# Shaping a minibinder for a DUF559 domain

The target is a DUF559 domain-containing protein from Parvularcula marina. Its site spans a strand and the helices beside it, mixing hydrophobic and charged side chains.

Target sequence: MRTYQKHGSSQMADLAENRLAECLERAARGEARFVRGARLGPHMVDFFCMEARLVVELDCAPLRTESARTAHRLRLRSLEQRGYRVLRFWADHVEAAPASVERLVRQALGRGRRPLRHATPAPMPIAA

Starting binder, 63 residues: MSEEYDARVFLDEDGDVYLNHPDSNGLIPDDSEVVKEVRVSREEFIRLVKYDDEELREWVESQ

Predicted structure:
Amino acid sequence: MRTYQKHGSSQMADLAENRLAECLERAARGEARFVRGARLGPHMVDFFCMEARLVVELDCAPLRTESARTAHRLRLRSLEQRGYRVLRFWADHVEAAPASVERLVRQALGRGRRPLRHATPAPMPIAA
Amino acid sequence: MSEEYDARVFLDEDGDVYLNHPDSNGLIPDDSEVVKEVRVSREEFIRLVKYDDEELREWVESQ
Repeated sequence: MRTYQKHGSSQMADLAENRLAECLERAARGEARFVRGARLGPHMVDFFCMEARLVVELDCAPLRTESARTAHRLRLRSLEQRGYRVLRFWADHVEAAPASVERLVRQALGRGRRPLRHATPAPMPIAA
Repeated sequence: MSEEYDARVFLDEDGDVYLNHPDSNGLIPDDSEVVKEVRVSREEFIRLVKYDDEELREWVESQ
């Protein structure tokens, strides 16, 4: 039982992370691939699909301080500015309703393939 | 800690309803979709994600 940091994490977080990985595999249906523990710029992310530029994250515990919440928001904005989409799931969501998780991921993968460009996309950052 | 969140609900052109974690942007709706925000606790959110599509749609419409 491990996290990408290889130290004691809660058993609930480990189980939820493994179940999330199973949900992602089912949602991908062999057509997309999720990498566990990817580095995107300065950030380590839980799961990443290159084909859809989709980050999937497990939310295991509430953030206890305003400083931690601010850092979290800045990290999300940084990922968005680099052109990544982010889905987050609470660990108990993954445990209680894995089919719901799979459905949301599959929808996000399908949206990554949508050709409609009715509105002008936000500019990509030129370089990080 | 009893914390509530603004969960975003949208209805796509196929009539499917999606309830997203507040920090998710992977299902950002386009101009053809209806968006509604509902104020829910984490416990309420977890209950709602167990609903099938018809149950969730009915719940959203009752809000």

Every effect described here rests on a computed assessment of a predicted structure, and neither structures nor outcomes are measured. Each candidate changes the binder in the best design so far and is compared with that design.

## The second strand and its loop

Binder Y18 lies against target R103, L104 and Q107, hydrogen bonding to Q107, while binder I46 meets target D92 and H93. What happens with Y18F and I46L? Predicted binding is weaker. L46 keeps the same partners, but F18 loses R103 and the hydrogen bond. The missing hydroxyl may matter, though either change could be responsible.

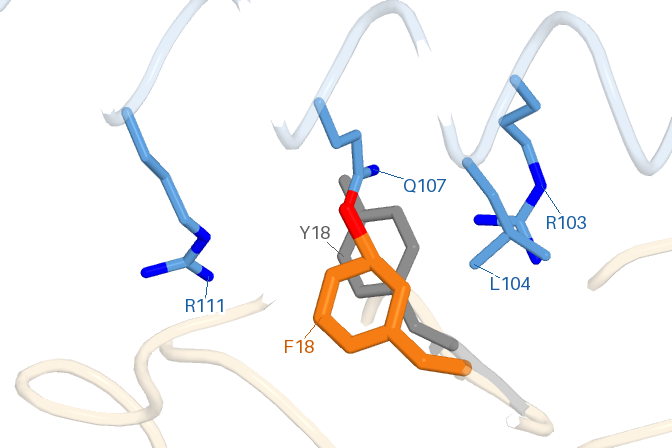
Y18F near target R103, L104 and Q107, with the old side chain gray, the new one orange and target residues blue. Only one of the repeated predictions is pictured each time, with dashes for its possible hydrogen bonds; the text goes by what most predictions agree on, which may be fewer bonds.

Binder Y5 touches target W90, V17 bonds through its backbone to target R103, and S24 touches target L87 and bonds to the target's R88 backbone. How do Y5W, V17Q and S24V fare? The calculation disfavors them. The binder moves: W5 and V24 meet target W90, while Q17 has no lasting partner. Valine lacks serine's hydrogen-bonding hydroxyl, one possible cost.

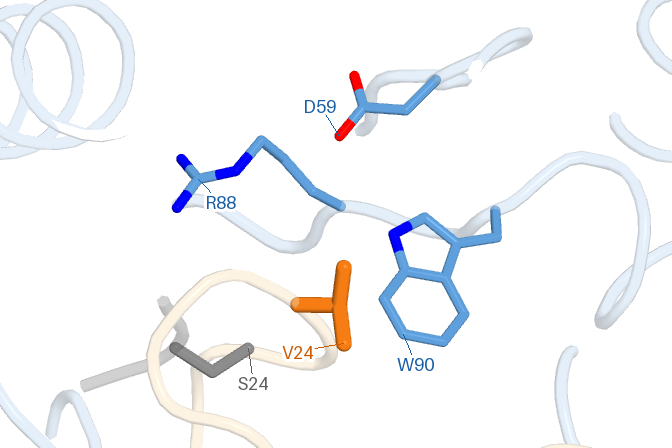
S24V near target D59, R88 and W90, with the old binder overlaid on the new pose.

Binder N25 hydrogen bonds to target E80 and the V86 backbone, L27 touches target L104, Q107 and A108, and E33 has no regular partner. What about N25V, L27F and E33L? Computed binding goes up, and all three carry forward. In an adjusted pose, V25 keeps the backbone pairing and nestles against target L76, E80 and V86. F27 meets target L87 and A108, while L33 stays uninvolved. Better hydrophobic packing may explain the gain.

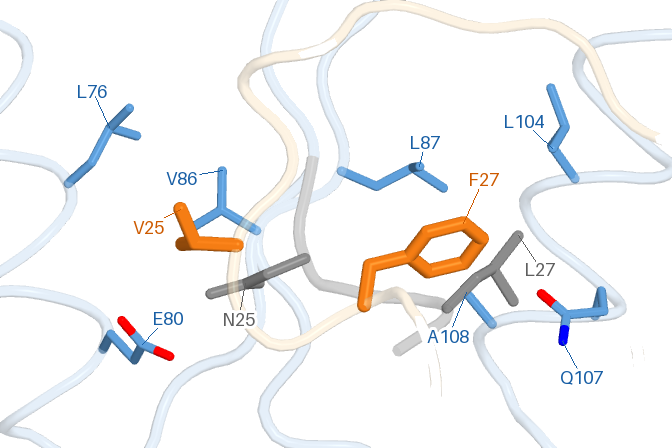
L27F and N25V among target L76, E80, V86, L87 and A108.

## The helices and the loop

Binder F45 rests against target W90 and H93. Does F45Y help? It is computed to be unfavorable. Y45 keeps both neighbors, but the binder shifts, H21 loses its hydrogen bond to target W90, and P22 leaves that ring. The added hydroxyl seems to fit poorly here.

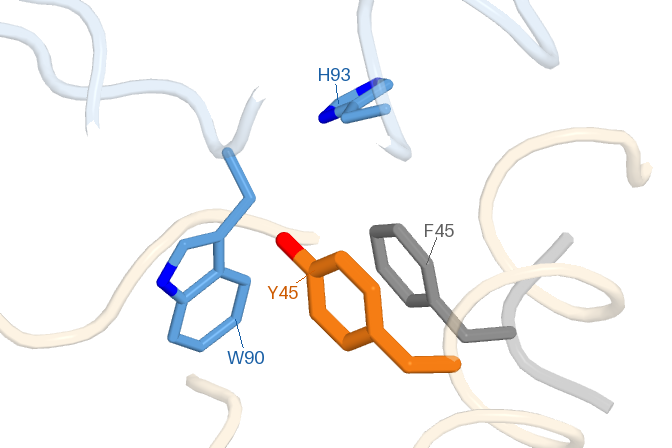
F45Y beside target W90 and H93.

Binder F27 touches target L87 and A108, while P29 makes no consistent contact. What do F27V and P29R do? This candidate is predicted to bind more tightly and becomes the best design so far. V27 retains target L87, and R29 grazes target R113. Binder V17 gains a backbone bond to target Q107, and L19 reaches target L104. Perhaps the smaller valine lets the neighboring strand settle closer.

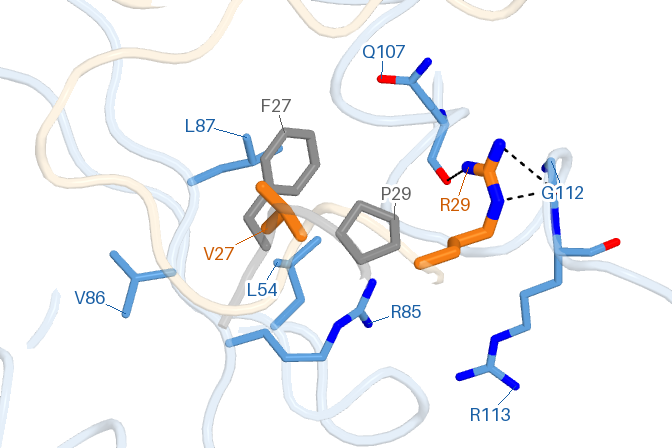
F27V and P29R near target L87, Q107 and R113.

Binder D23 hydrogen bonds to target H72 and touches L76 and R88. Binder V49 meets target H93 and A97, and L56 has no regular partner. How do D23L, V49A and L56Y compare? Predicted binding is much weaker. L23 keeps its neighbors without the hydrogen bond, A49 loses target A97, and Y56 only brushes target S100. Lost polar bonding and thinner packing could both contribute.

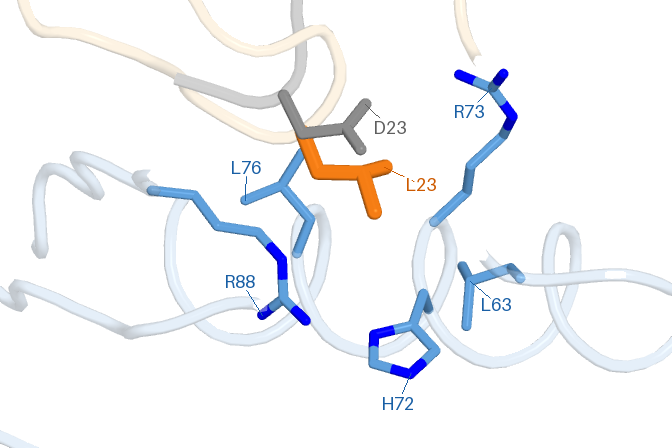
D23L near target H72, L76 and R88.

Binder A7 sits against target W90, and R29 skims target R113. What follows from A7W and R29S? Computed binding goes down sharply. The prediction cannot place the binder reliably, so there are no new contacts to read. A bulky tryptophan might crowd target W90, but that is conjecture.

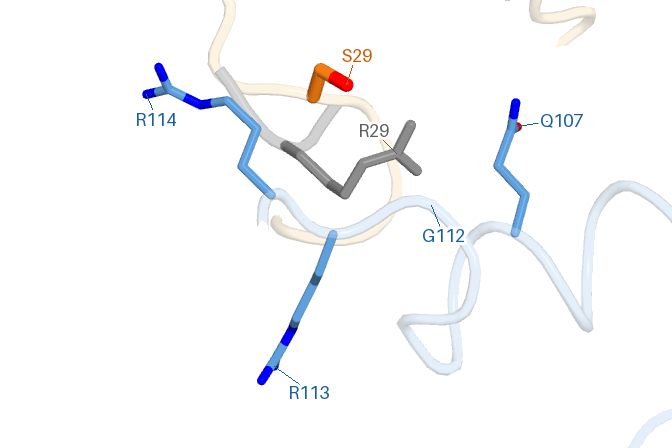
R29S near target Q107, R113 and R114, with the variant overlaid on the earlier design's pose.

Binder D53 forms a salt bridge with target R103. What does the longer acid of D53E do? The calculation favors it, and it is kept. Yet E53 makes only glancing contact with target R103, so the contacts do not explain the gain.

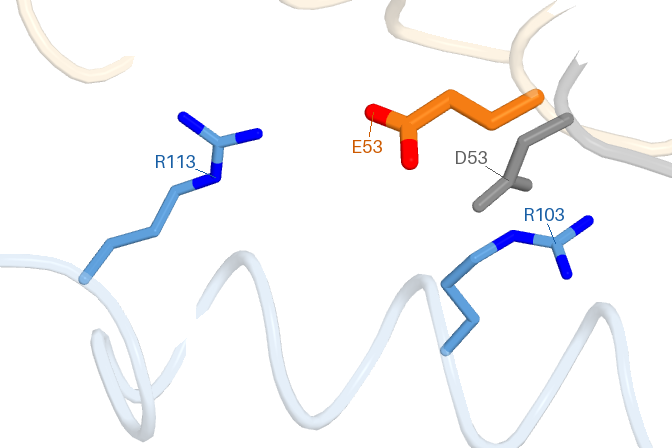
D53E near target R103 and R113.

## Along the target's strand and around its W90

Binder V25 touches target E80 and pairs backbones with V86, while Y51 grazes target R103. How do V25I and Y51S fare? They are computed to be strongly unfavorable. I25 adds target L76, but S51 loses contact, and the repositioned binder gives up the contacts of A7, V17 and L19. That rearrangement may be the cost, and either change could cause it.

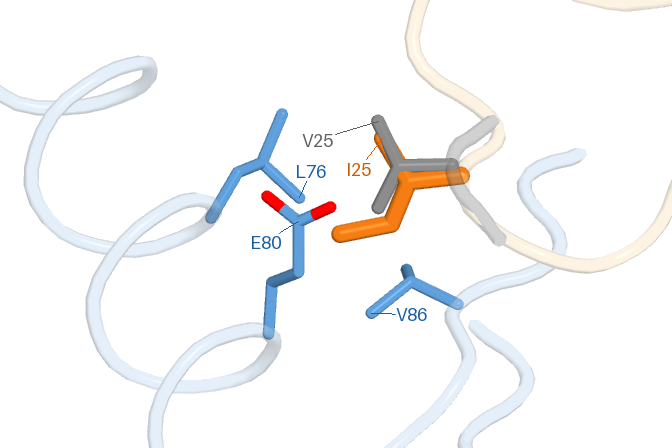
V25I beside target L76, E80 and V86.

Binder A7 touches target W90, and Y18 lies against target Q107. What about A7Y with Y18K? This candidate is predicted to bind far more weakly. Y7 still meets target W90, but K18 finds no lasting partner, and binder V17 and L19 lose their hold. Removing the aromatic ring may loosen that strand, although both candidates with a large residue 7 fare badly.

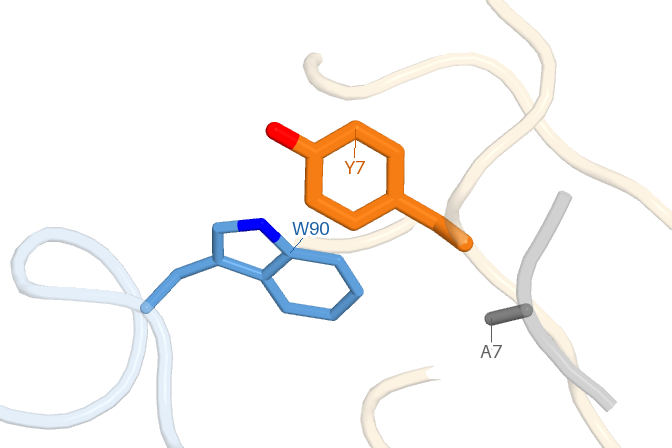
A7Y beside target W90.

Binder H21 hydrogen bonds to target D59 and W90 and touches R88 and F89, while binder V49 meets target H93 and A97. What do H21E and V49L bring? Computed binding falls steeply. E21 bonds to target H93 and the W90 backbone but loses D59, and L49 trades target A97 for A96. Repulsion between E21 and the target's acidic D59 plausibly helps displace the binder.

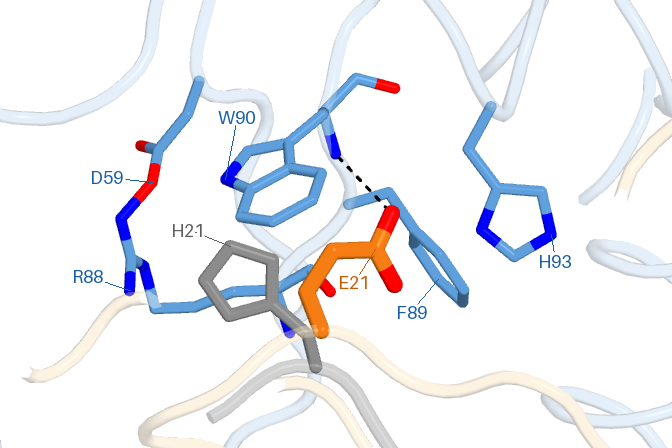
H21E among target D59, R88, F89, W90 and H93.

Binder V25 still lies against target E80 and V86. Does V25M make a difference? Predicted binding is about the same, so valine stays. M25 also reaches target L76 and L79, while binder G26 loses its backbone bond to target R85. The flexible chain seems to be accommodated without benefit.

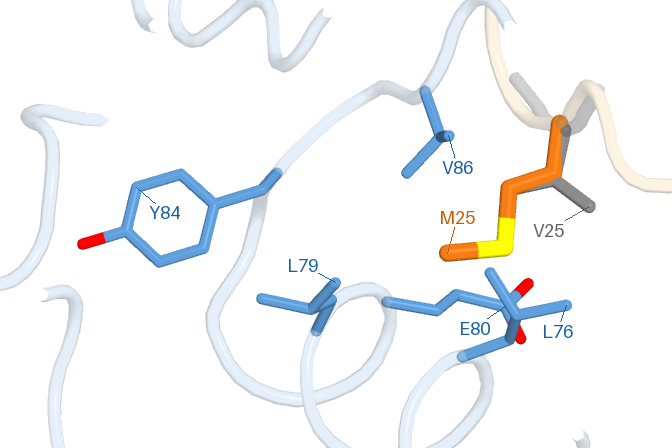
V25M near target L76, L79, E80 and V86.

Binder D23 hydrogen bonds to target H72, and S24 to the target's R88 backbone. What happens with D23L and S24T? The calculation strongly disfavors the pair. Both bonds disappear, L23 leaves target R88, and the binder shifts, though T24 still touches target L87. Both candidates carrying D23L do badly, suggesting that aspartate suits the target's nearby histidine and arginine, but neither isolates it.

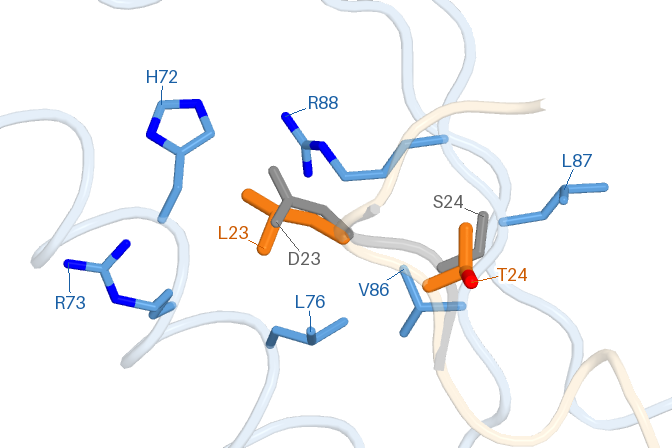
D23L and S24T near target H72, L76, L87 and R88.

How does V25L fare, where binder valine meets target E80 and V86? Computed binding goes down. L25 keeps the backbone pairing and gains target L76 but loses E80, which valine, isoleucine and methionine all touch. Shape seems to matter here beyond hydrophobicity.

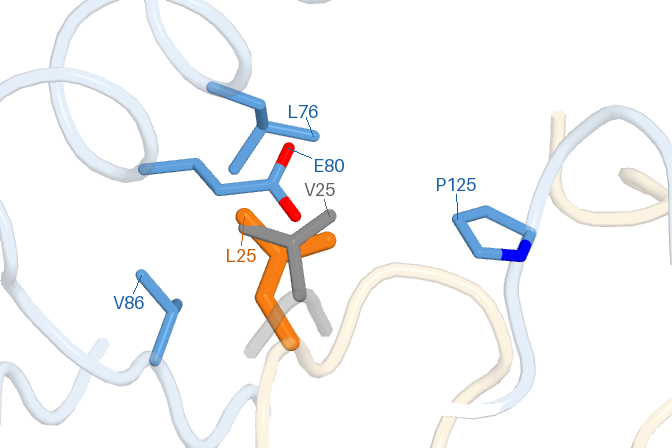
V25L near target L76, E80 and V86.

## The rim and center of the site

Binder R29 now brushes target R114 and L116, F45 meets target W90 and H93, and I46 meets target D92 and H93. What about R29P, F45Y and I46L? The combination is computed to be unfavorable. P29 grazes target R111, L46 keeps its partners, and Y45 adds a hydrogen bond to target H93. That bond is evidently not enough, consistent with the earlier result for F45Y alone.

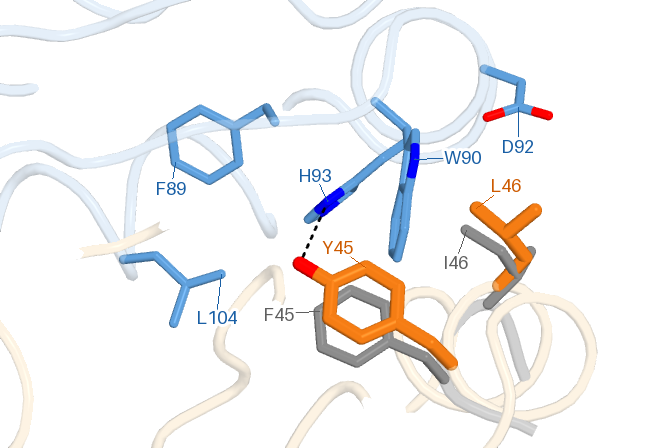
F45Y and I46L near target W90, D92 and H93.

Binder V27 rests on target L87, and R29 skims target R114 and L116. How do V27E and R29L compare? Predicted binding is weaker. E27 stays against target L87, and L29 meets target R111. A charge beside that hydrophobic leucine may be costly, though losing the binder's arginine could also matter.

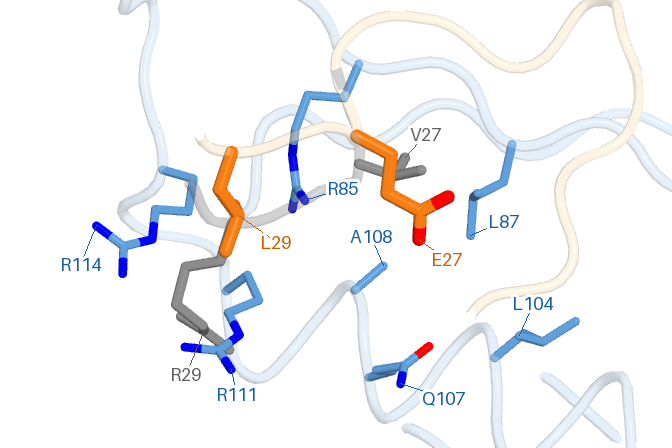
V27E and R29L near target L87, R111 and R114.

Binder H21 bonds to target D59 and W90, and I46 touches target D92 and H93. What do H21N and I46L do? The candidate is predicted to bind much more weakly. L46 keeps its neighbors, but N21 touches only target R88 and W90, without the hydrogen bonds. Asparagine probably cannot reproduce the ring's reach and shape, although I46L may share the blame.

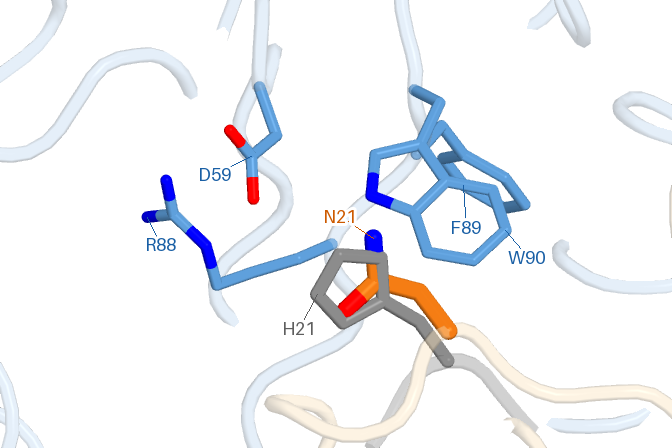
H21N near target D59, R88, F89 and W90.

Binder D16 has only marginal contact with target Q107. Does D16Q matter? It is disfavored by the calculation. Q16 makes the same faint contact. Binder G26 loses its bond to target R85, but that also happens with the harmless V25M, so the contacts offer no clear reason.

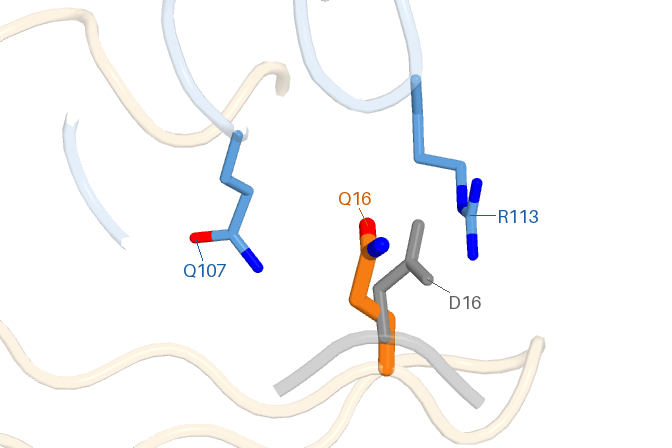
D16Q near target Q107 and R113.

## What this target wants

The best design overall carries N25V, L27V, P29R, E33L and D53E. Its predicted binding is far stronger than the starting design's, and its interface is modelled with confidence.

Final sequence: MSEEYDARVFLDEDGDVYLNHPDSVGVIRDDSLVVKEVRVSREEFIRLVKYDEEELREWVESQ

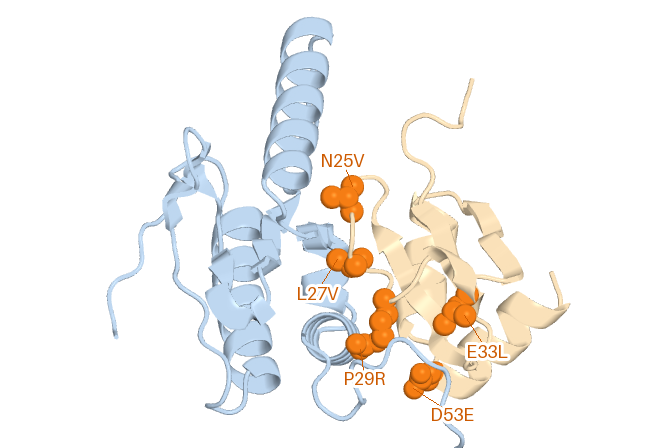
The final complex, with the target pale blue, the binder pale orange and side chains that differ from the start as orange spheres.

The predictions favor a binder anchored along the target's strand from R85 to W90. Binder H21 bridges target D59 and W90, acidic D23 bonds to target H72, and small, polar S24 bonds to the target's R88 backbone. Compact valines suit binder positions 25 and 27, with methionine tolerated at 25.

Around target W90, D92 and H93, the favored design keeps a small A7, the salt-bridging R42 and hydrophobic F45, I46 and V49. Binder V17, Y18 and L19 hold the target helix at L104 and Q107. At the rim, glutamate is preferred to aspartate at binder position 53, and aspartate to glutamine at 16.

The calculations argue against tyrosine at binder position 45 and leucine at 25. Less certainly, because these changes come in groups, they discourage bulk at 7, a negative charge at 27, and replacing Y18, H21, D23 or S24.